# Designing a minibinder for an ECF sigma factor

The target is an RNA polymerase sigma-70 factor of the ECF subfamily from Larkinella, or possibly one domain of it. Sigma factors direct RNA polymerase to promoters.

Target sequence: MIKPIGNKEVLDLKEGCKVTFEQIFHDYFPRLVNFAYSYISDWEEARNIAQEVLLTLWRKREELDDHSNINGYLLTLTRNQCLNYLKSFHHKVRRSAELELNQQALQHIDENWLTFQELEDAIQAAIDSLPAQCRQVFRMSRFQHLSHREIADQLNISQKTVENHIGKALSVLRHKLKPYMGMVILLLEQEL

Starting binder, 64 residues: MSILKSLYLEFQRFLKKHYPKYYDEYMNDKDKPFSQIVLKFLKENGLDYDDALDIMFLGDKYAR

Computed backbone of the complex, before any changes:
């Protein structure tokens, strides 16, 4: 149960409150380690990156804007350090194709970084944007766990029509969620 | 249940049923984040983020 860091915590941090910093460290360190590890696949380096990012927050605390989004700041710093780490492998003769995929994923995480709630809302909005029939079929399939046959029976349409609605729904969702897919994958496990 | 949690569980169920080696890898090493398992799965099977999204929303129906 991790709360977003608000304006009070930012002001406390800028005043040099070590208790506030220690709380932020405890709350964020595991999240930043998991974030870094998912892309660099190096547990000790992921921990080093997360620690350095949090220490950078402390060292630069007086430069923070009073309305700073600390969660976004920490994740941006961590993303950038992960990219730097992966770029050092990219220049080597033998580099993992997995690391290249991870570098591409990190580069797709741009300035559209969202909080957990904002990402949740974006996914819900994408589902709500579906045409009514597609949305109904999609919700029956995804959230009521009905088979395509059961949906077809309940709506008196063919299974092929159900499949077409699902395909269209997925096409719309892919388009709308494309800018956020790195974040979706990152947040699959975490309650951020 | 949040949508993100629902997507997580659906991907996890998909791996358990259709690609159990990845599910077992995750279960045997809880220090490894699930996102790393997902990225490994995508890479080793020649899949991209569109495929990941389809799995998250279709689950078992994706494998059809």
């Amino acid at each position: 149960m991790i709360k977003p860091i608000g304006n009070k915590e930012v002001l406390d941090l800028k005043e040099g409150c070590k208790v506030t910093f220690e709380q932020i460290f405890h709350d964020y360190f595991p999240r930043l380690v998991n974030f870094a590890y998912s892309y660099i696949s190096d547990w000790e380096e992921a921990r080093n990156i997360a620690q350095e990012v949090l220490l950078t927050l402390w060292r630069k605390r007086e430069e923070l804007d009073d309305h700073s989004n600390i969660n976004g700041y920490l994740l941006t710093l961590t993303r950038n350090q992960c990219l730097n780490y992966l770029k050092s492998f990219h220049h080597k003769v033998r580099r993992s194709a997995e690391l290249e995929l991870n570098q591409q994923a990190l580069q797709h995480i741009d300035e559209n970084w969202l909080t957990f709630q904002e990402l949740e809302d974006a996914i819900q909005a994408a589902i709500d944007s579906l045409p009514a029939q597609c949305r109904q079929v999609f919700r029956m399939s995804r959230f009521q766990h009905l088979s395509h046959r059961e949906i077809a029976d309940q709506l008196n349409i063919s299974q092929k029509t159900v499949e077409n609605h699902i395909g269209k729904a997925l096409s719309v969702l892919r388009h709308k969620l494309k800018p956020y897919m790195g974040m979706v994958i990152l947040l699959l496990e975490q309650e951020l | 249940m949040s949508i993100l949690k629902s997507l997580y569980l659906e991907f996890q169920r998909f791996l358990k049923k259709h690609y159990p080696k990845y599910y077992d890898e995750y279960m045997n090493d809880k220090d490894k984040p699930f996102s790393q398992i997902v990225l490994k799965f995508l890479k080793e099977n020649g899949l991209d983020y569109d495929d990941a999204l389809d799995i998250m929303f279709l689950g078992d129906k994706y494998a059809r």

The site is mostly helical, with nonpolar target residues such as Ile123, Leu173 and Ile185 alongside charged ones such as Glu120, Arg142 and Arg174. All structures here are computed, and every verdict on binding is a prediction drawn from a modeled interface, with nothing measured.

Each mutant is made from, and compared with, the best design so far, which we call the template. Substitutions always refer to the binder.

## Helices 1 and 2 near the target's C-terminus

Y26F, in helix 2, is predicted to make the binder inferior to the template. Tyr26 lies against the target's Glu189 and hydrogen-bonds to it, whereas Phe26 keeps no lasting contact. The missing hydroxyl probably explains the loss, even though the binder's Ser35 picks up a hydrogen bond to Glu189.

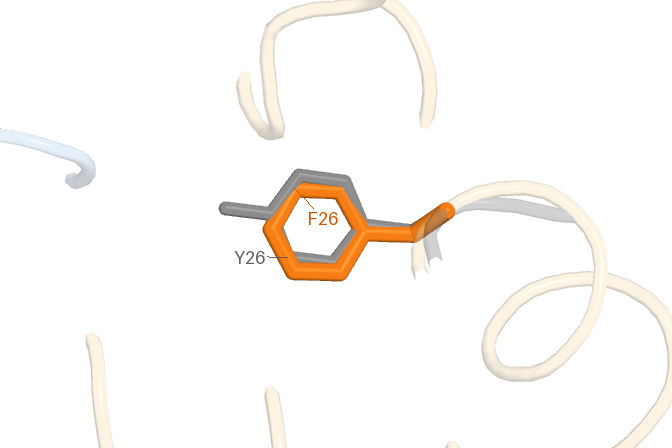
Y26F with the old binder overlaid on the new pose, old side chain gray and new orange; target residues, blue in these close-ups, are too distant to appear. The close-ups each come from a single predicted structure, whose polar contacts are dashed; the text follows the consensus of the predictions, so the two can differ.

Y8G, in helix 1, is an affinity-enhancing change in the model. Tyr8 rests on the target's Leu188 and Glu189, while Gly8 only grazes Leu188, and the binder's Ile3 loses touch with target Gln124. These contacts do not explain the gain. The Gly8 mutant becomes the template.

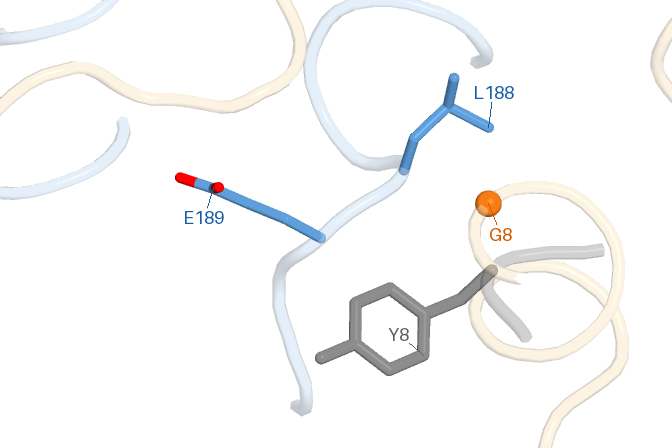
Y8G beside target Leu188 and Glu189.

## Helices 3 and 4

If F57R is made in helix 4, the template is expected to remain the better binder. Phe57 sits among the target's Phe138, Leu173 and Leu177, a nonpolar setting that presumably suits a charge poorly. Arg57 merely brushes target Ser96 as the binder moves, and helix 1 loses contacts with target Glu120 and Glu191.

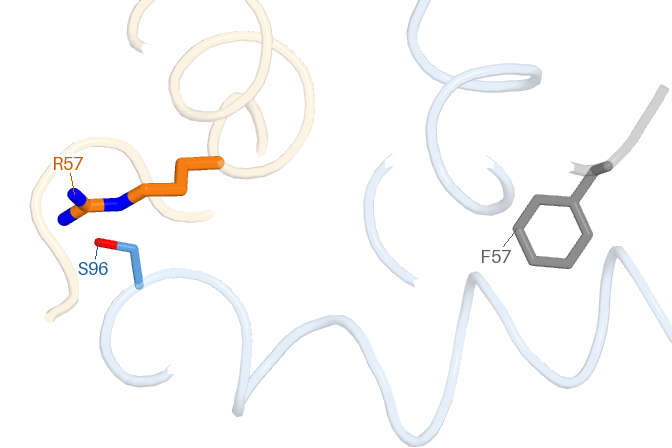
F57R near target Ser96, with the old binder overlaid on the new pose.

Together, L39R in helix 3 and A52V in helix 4 make the binder far inferior to the template in predicted binding. Arg39 gives up Leu39's contact with target Ile185, while Val52 reaches target Met181 and Ile185 more fully than alanine does. Lost nonpolar contact at 39 or crowding at 52 could be responsible, and this mutant cannot separate them.

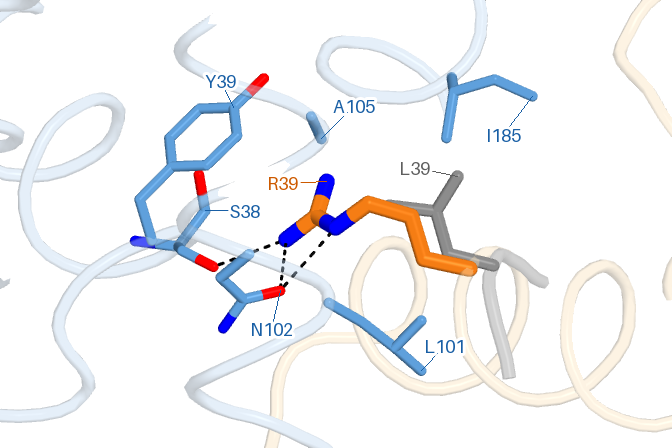
L39R among target Ser38, Leu101, Asn102 and Ile185.

L39Y alone is computed to be affinity-neutral. The tyrosine keeps target Ile185, adds Ala105 and hydrogen-bonds to the backbone of Gly182. However, the binder repositions, and its Glu10 and Phe34 lose contacts with target Arg142 and Glu189, respectively. Gains and losses may cancel, and the template stays.

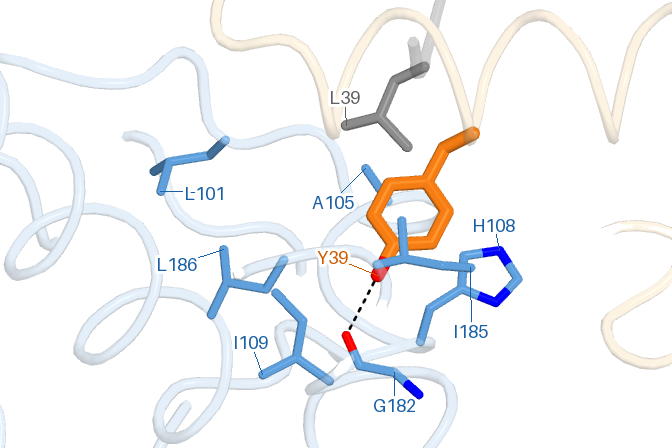
L39Y with target Ala105, Gly182 and Ile185.

## The start of helix 1

With L4K, the template is predicted to be much the better binder. Leu4 nestles against the target's Phe116, Leu119, Glu120, Ile123 and Val184. Lys4 leaves them for Leu187, the binder settles differently, and the backbone hydrogen bond to Glu120 disappears. This largely greasy patch probably cannot accommodate a charged amine.

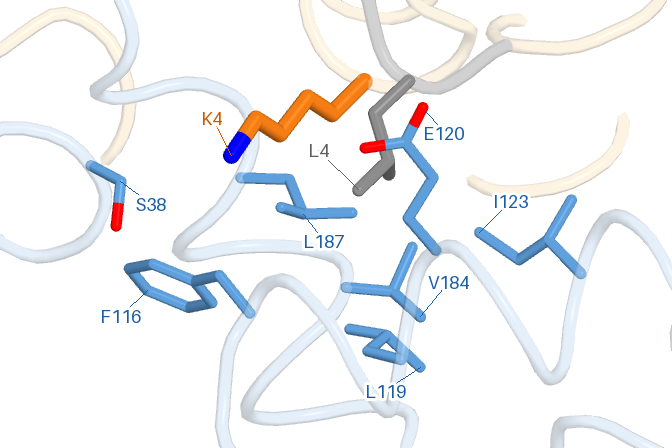
L4K amid target Phe116, Leu119, Ile123, Val184 and Leu187.

L7A presumably leaves the binder far inferior to the template. Leu7 makes only glancing contact with target Ile123, Arg142 and Leu188, yet with alanine the model cannot place the binder reliably. Leucine may fill space that supports the interface or the binder's own fold, so sparse contacts do not make a residue dispensable.

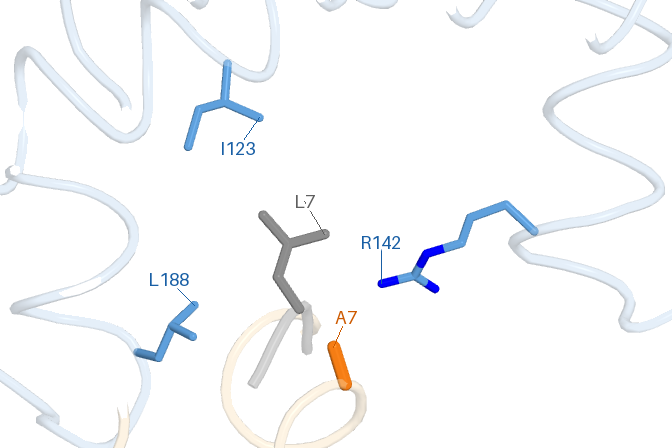
L7A overlaid on the earlier design's pose, near target Ile123, Arg142 and Leu188.

## Helix 3 and positions across the interface

S35A with L39Y, both in helix 3, is an affinity-neutral pair by prediction. Ala35 keeps serine's contact with target Ile185 but not Leu186, and Tyr39 lies on Ile185 as leucine does. Since L39Y alone is also neutral, the Ser35 hydroxyl appears to matter little here. Neither substitution is adopted.

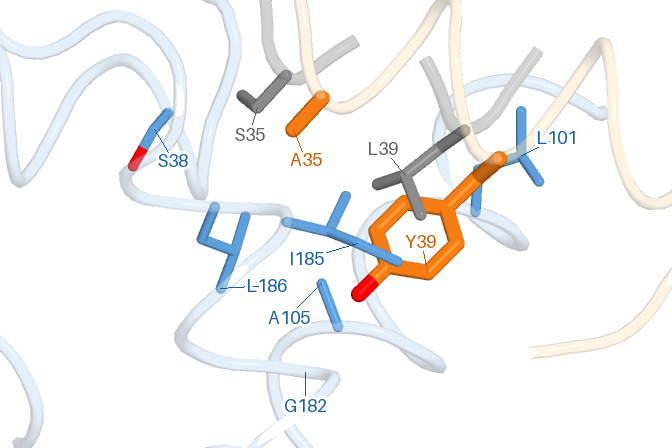
S35A and L39Y near target Gly182, Ile185 and Leu186.

If D31A and L53K go in together, the template should bind far better than the mutant. Asp31, in a loop, scarcely reaches target Tyr37, whereas Leu53 in helix 4 lies against target Leu173, Arg174, Leu177 and Met181. The mutant has no dependable modeled placement. A lysine in that mostly nonpolar groove is the likelier cause, although neither substitution is tested alone.

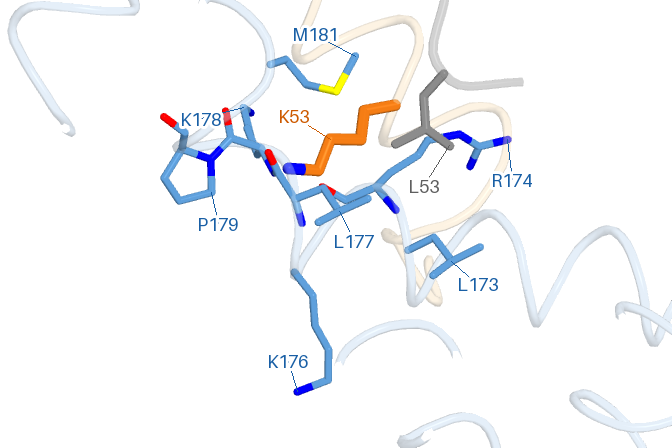
L53K overlaid on the earlier design's pose, with target Leu173, Arg174, Leu177 and Met181.

L4V with L39R yields a binder predicted to be inferior to the template. Val4 retains target Phe116, Leu119 and the backbone hydrogen bond to Glu120, and adds Leu187, but no longer reaches Ile123 or Val184. Arg39 trades target Ile185 for a hydrogen bond to the backbone of target Ser38. Both give up nonpolar contacts, so either could contribute.

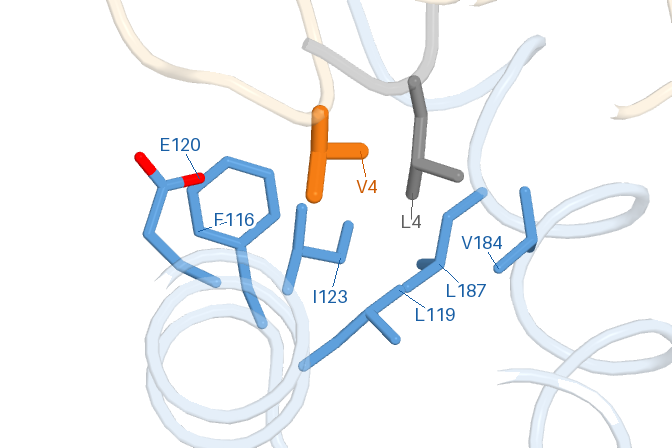
L4V with target Phe116, Leu119, Ile123, Val184 and Leu187.

P33S, in the loop before helix 3, with K61S in helix 5 is modeled as affinity-reducing. Pro33 only skims the target, and Ser33 makes no persistent contact. Lys61 hydrogen-bonds to the backbone of target Ser141 and Leu146 and leans on His148, while the short Ser61 hardly reaches His148. The binder also moves, losing contacts with target Glu189. A looser loop or lost reach could account for this.

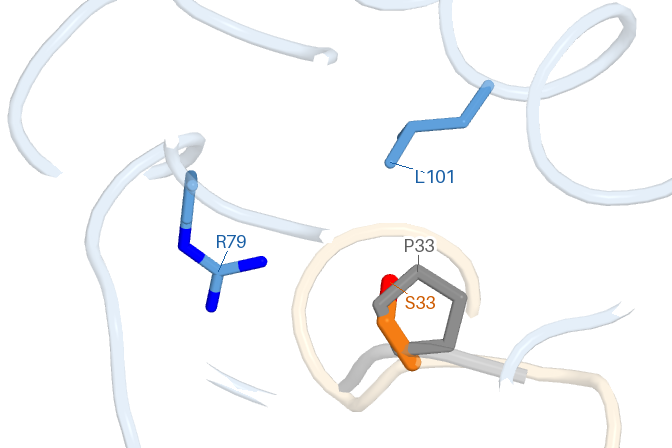
P33S near target Arg79 and Leu101, with the old binder overlaid on the new pose.

If L7M and L39Y are combined, the template is expected to be outperformed. Met7 settles against target Ile123, which leucine only grazes, and Tyr39 covers target Ala105 as well as Ile185. The binder's Phe57 gains a backbone hydrogen bond to target Arg142, though helix 1 loses some contacts with target Glu120 and Glu191. Because L39Y alone is neutral, the flexible methionine probably supplies the benefit, by itself or in concert with the tyrosine. Both enter the template.

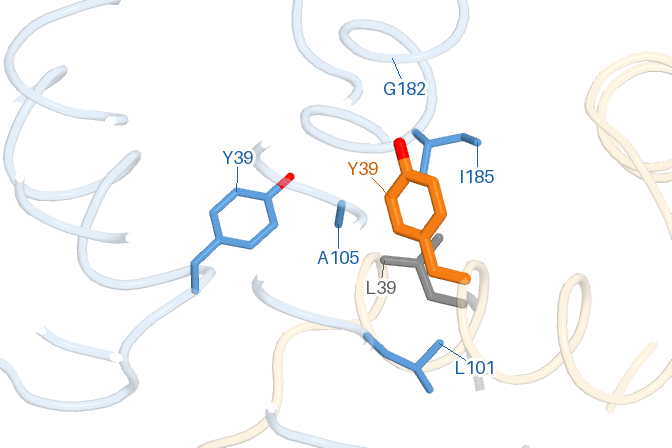
L39Y with target Leu101, Ala105 and Ile185.

## Helix 4, the adjoining loop and helix 1

L58Y, in the loop after helix 4, makes the binder superior to the template in predicted binding. Leu58 contacts only target Leu170. Tyr58 also reaches target Phe138 and Ile166 and hydrogen-bonds to Ser141, while the binder's Lys61 loses its bond to that serine's backbone. A broad ring with a polar tip seems well matched to this mixed pocket, and Tyr58 is carried forward.

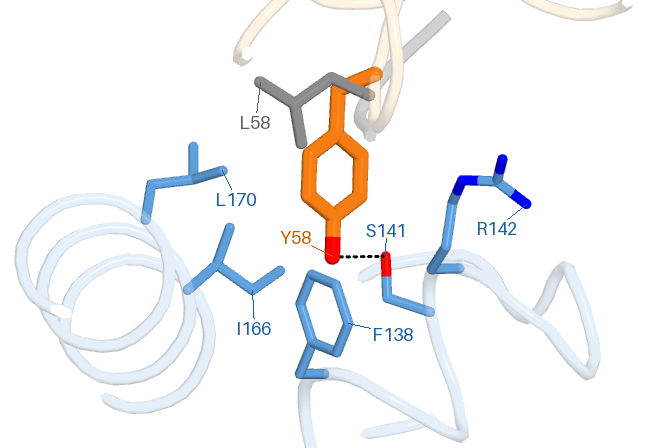
L58Y among target Phe138, Ser141, Ile166 and Leu170.

D50P, in helix 4, is predicted to reduce affinity. Aspartate and proline both lie against target Arg174, though the binder's Lys61 loses contact with target His148. The local contacts explain little. Proline may disturb the helix, and it removes a negative charge beside the arginine.

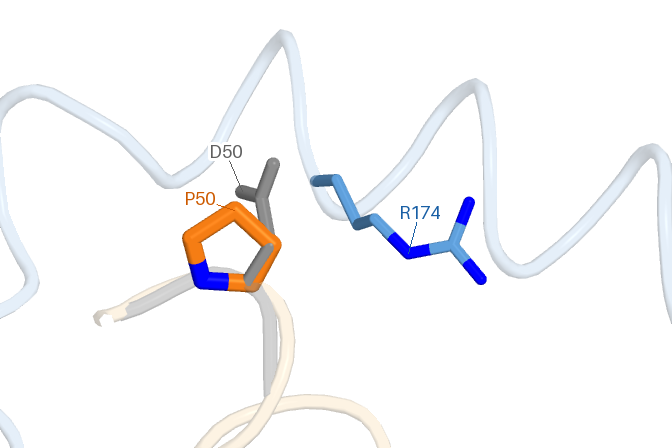
D50P beside target Arg174, with the old binder overlaid on the new pose.

With M7Y in helix 1, the template is expected to be by far the better binder. Met7 fits against target Ile123, but the tyrosine mutant yields no trustworthy arrangement of the complex. The rigid ring is plausibly too bulky. Considered with L7A, this suggests a space sized for a medium nonpolar side chain.

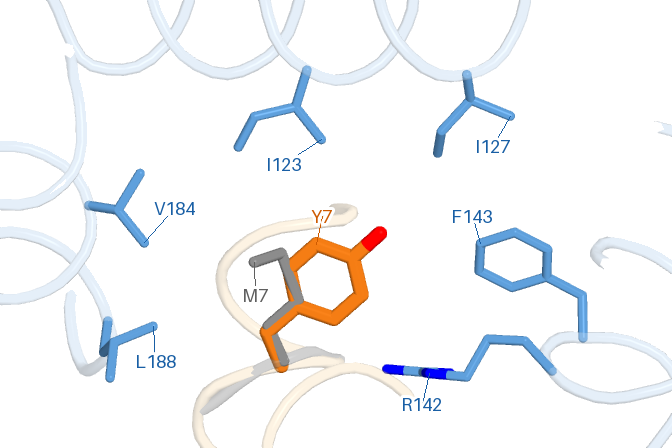
M7Y overlaid on the earlier design's pose, near target Ile123, Ile127, Arg142 and Val184.

## The interface as a whole

The best design carries L7M, Y8G, L39Y and L58Y. It is predicted to bind far better than the starting binder, and its interface is modeled with confidence.

Final sequence: MSILKSMGLEFQRFLKKHYPKYYDEYMNDKDKPFSQIVYKFLKENGLDYDDALDIMFYGDKYAR

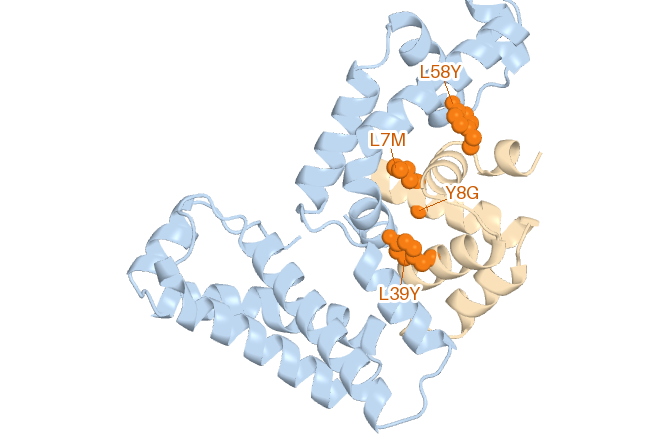
The final complex, with the target pale blue, the binder pale orange and side chains that differ from the start shown as orange spheres.

The predictions favor nonpolar anchors on helices 1 and 4. Binder Leu4 covers the target's patch around Phe116 and Leu119, and position 7 wants a medium, flexible side chain such as methionine against target Ile123. Binder Phe57, and probably Leu53, need to stay hydrophobic along the target helix bearing Leu170 and Leu173. Tyrosine suits position 58, where it combines nonpolar contact with a hydrogen bond to target Ser141.

Position 39 accepts leucine or tyrosine over target Ile185, and glycine is preferred to tyrosine at 8. Aspartate at 50 and tyrosine at 26 are worth retaining, although Tyr26 makes no steady target contact in the final model.

The predictions argue against positive charges at 4 and 57, alanine or tyrosine at 7, and proline at 50. Lysine at 53, arginine at 39 and serines at 33 and 61 are also suspect, though each appears only alongside another substitution.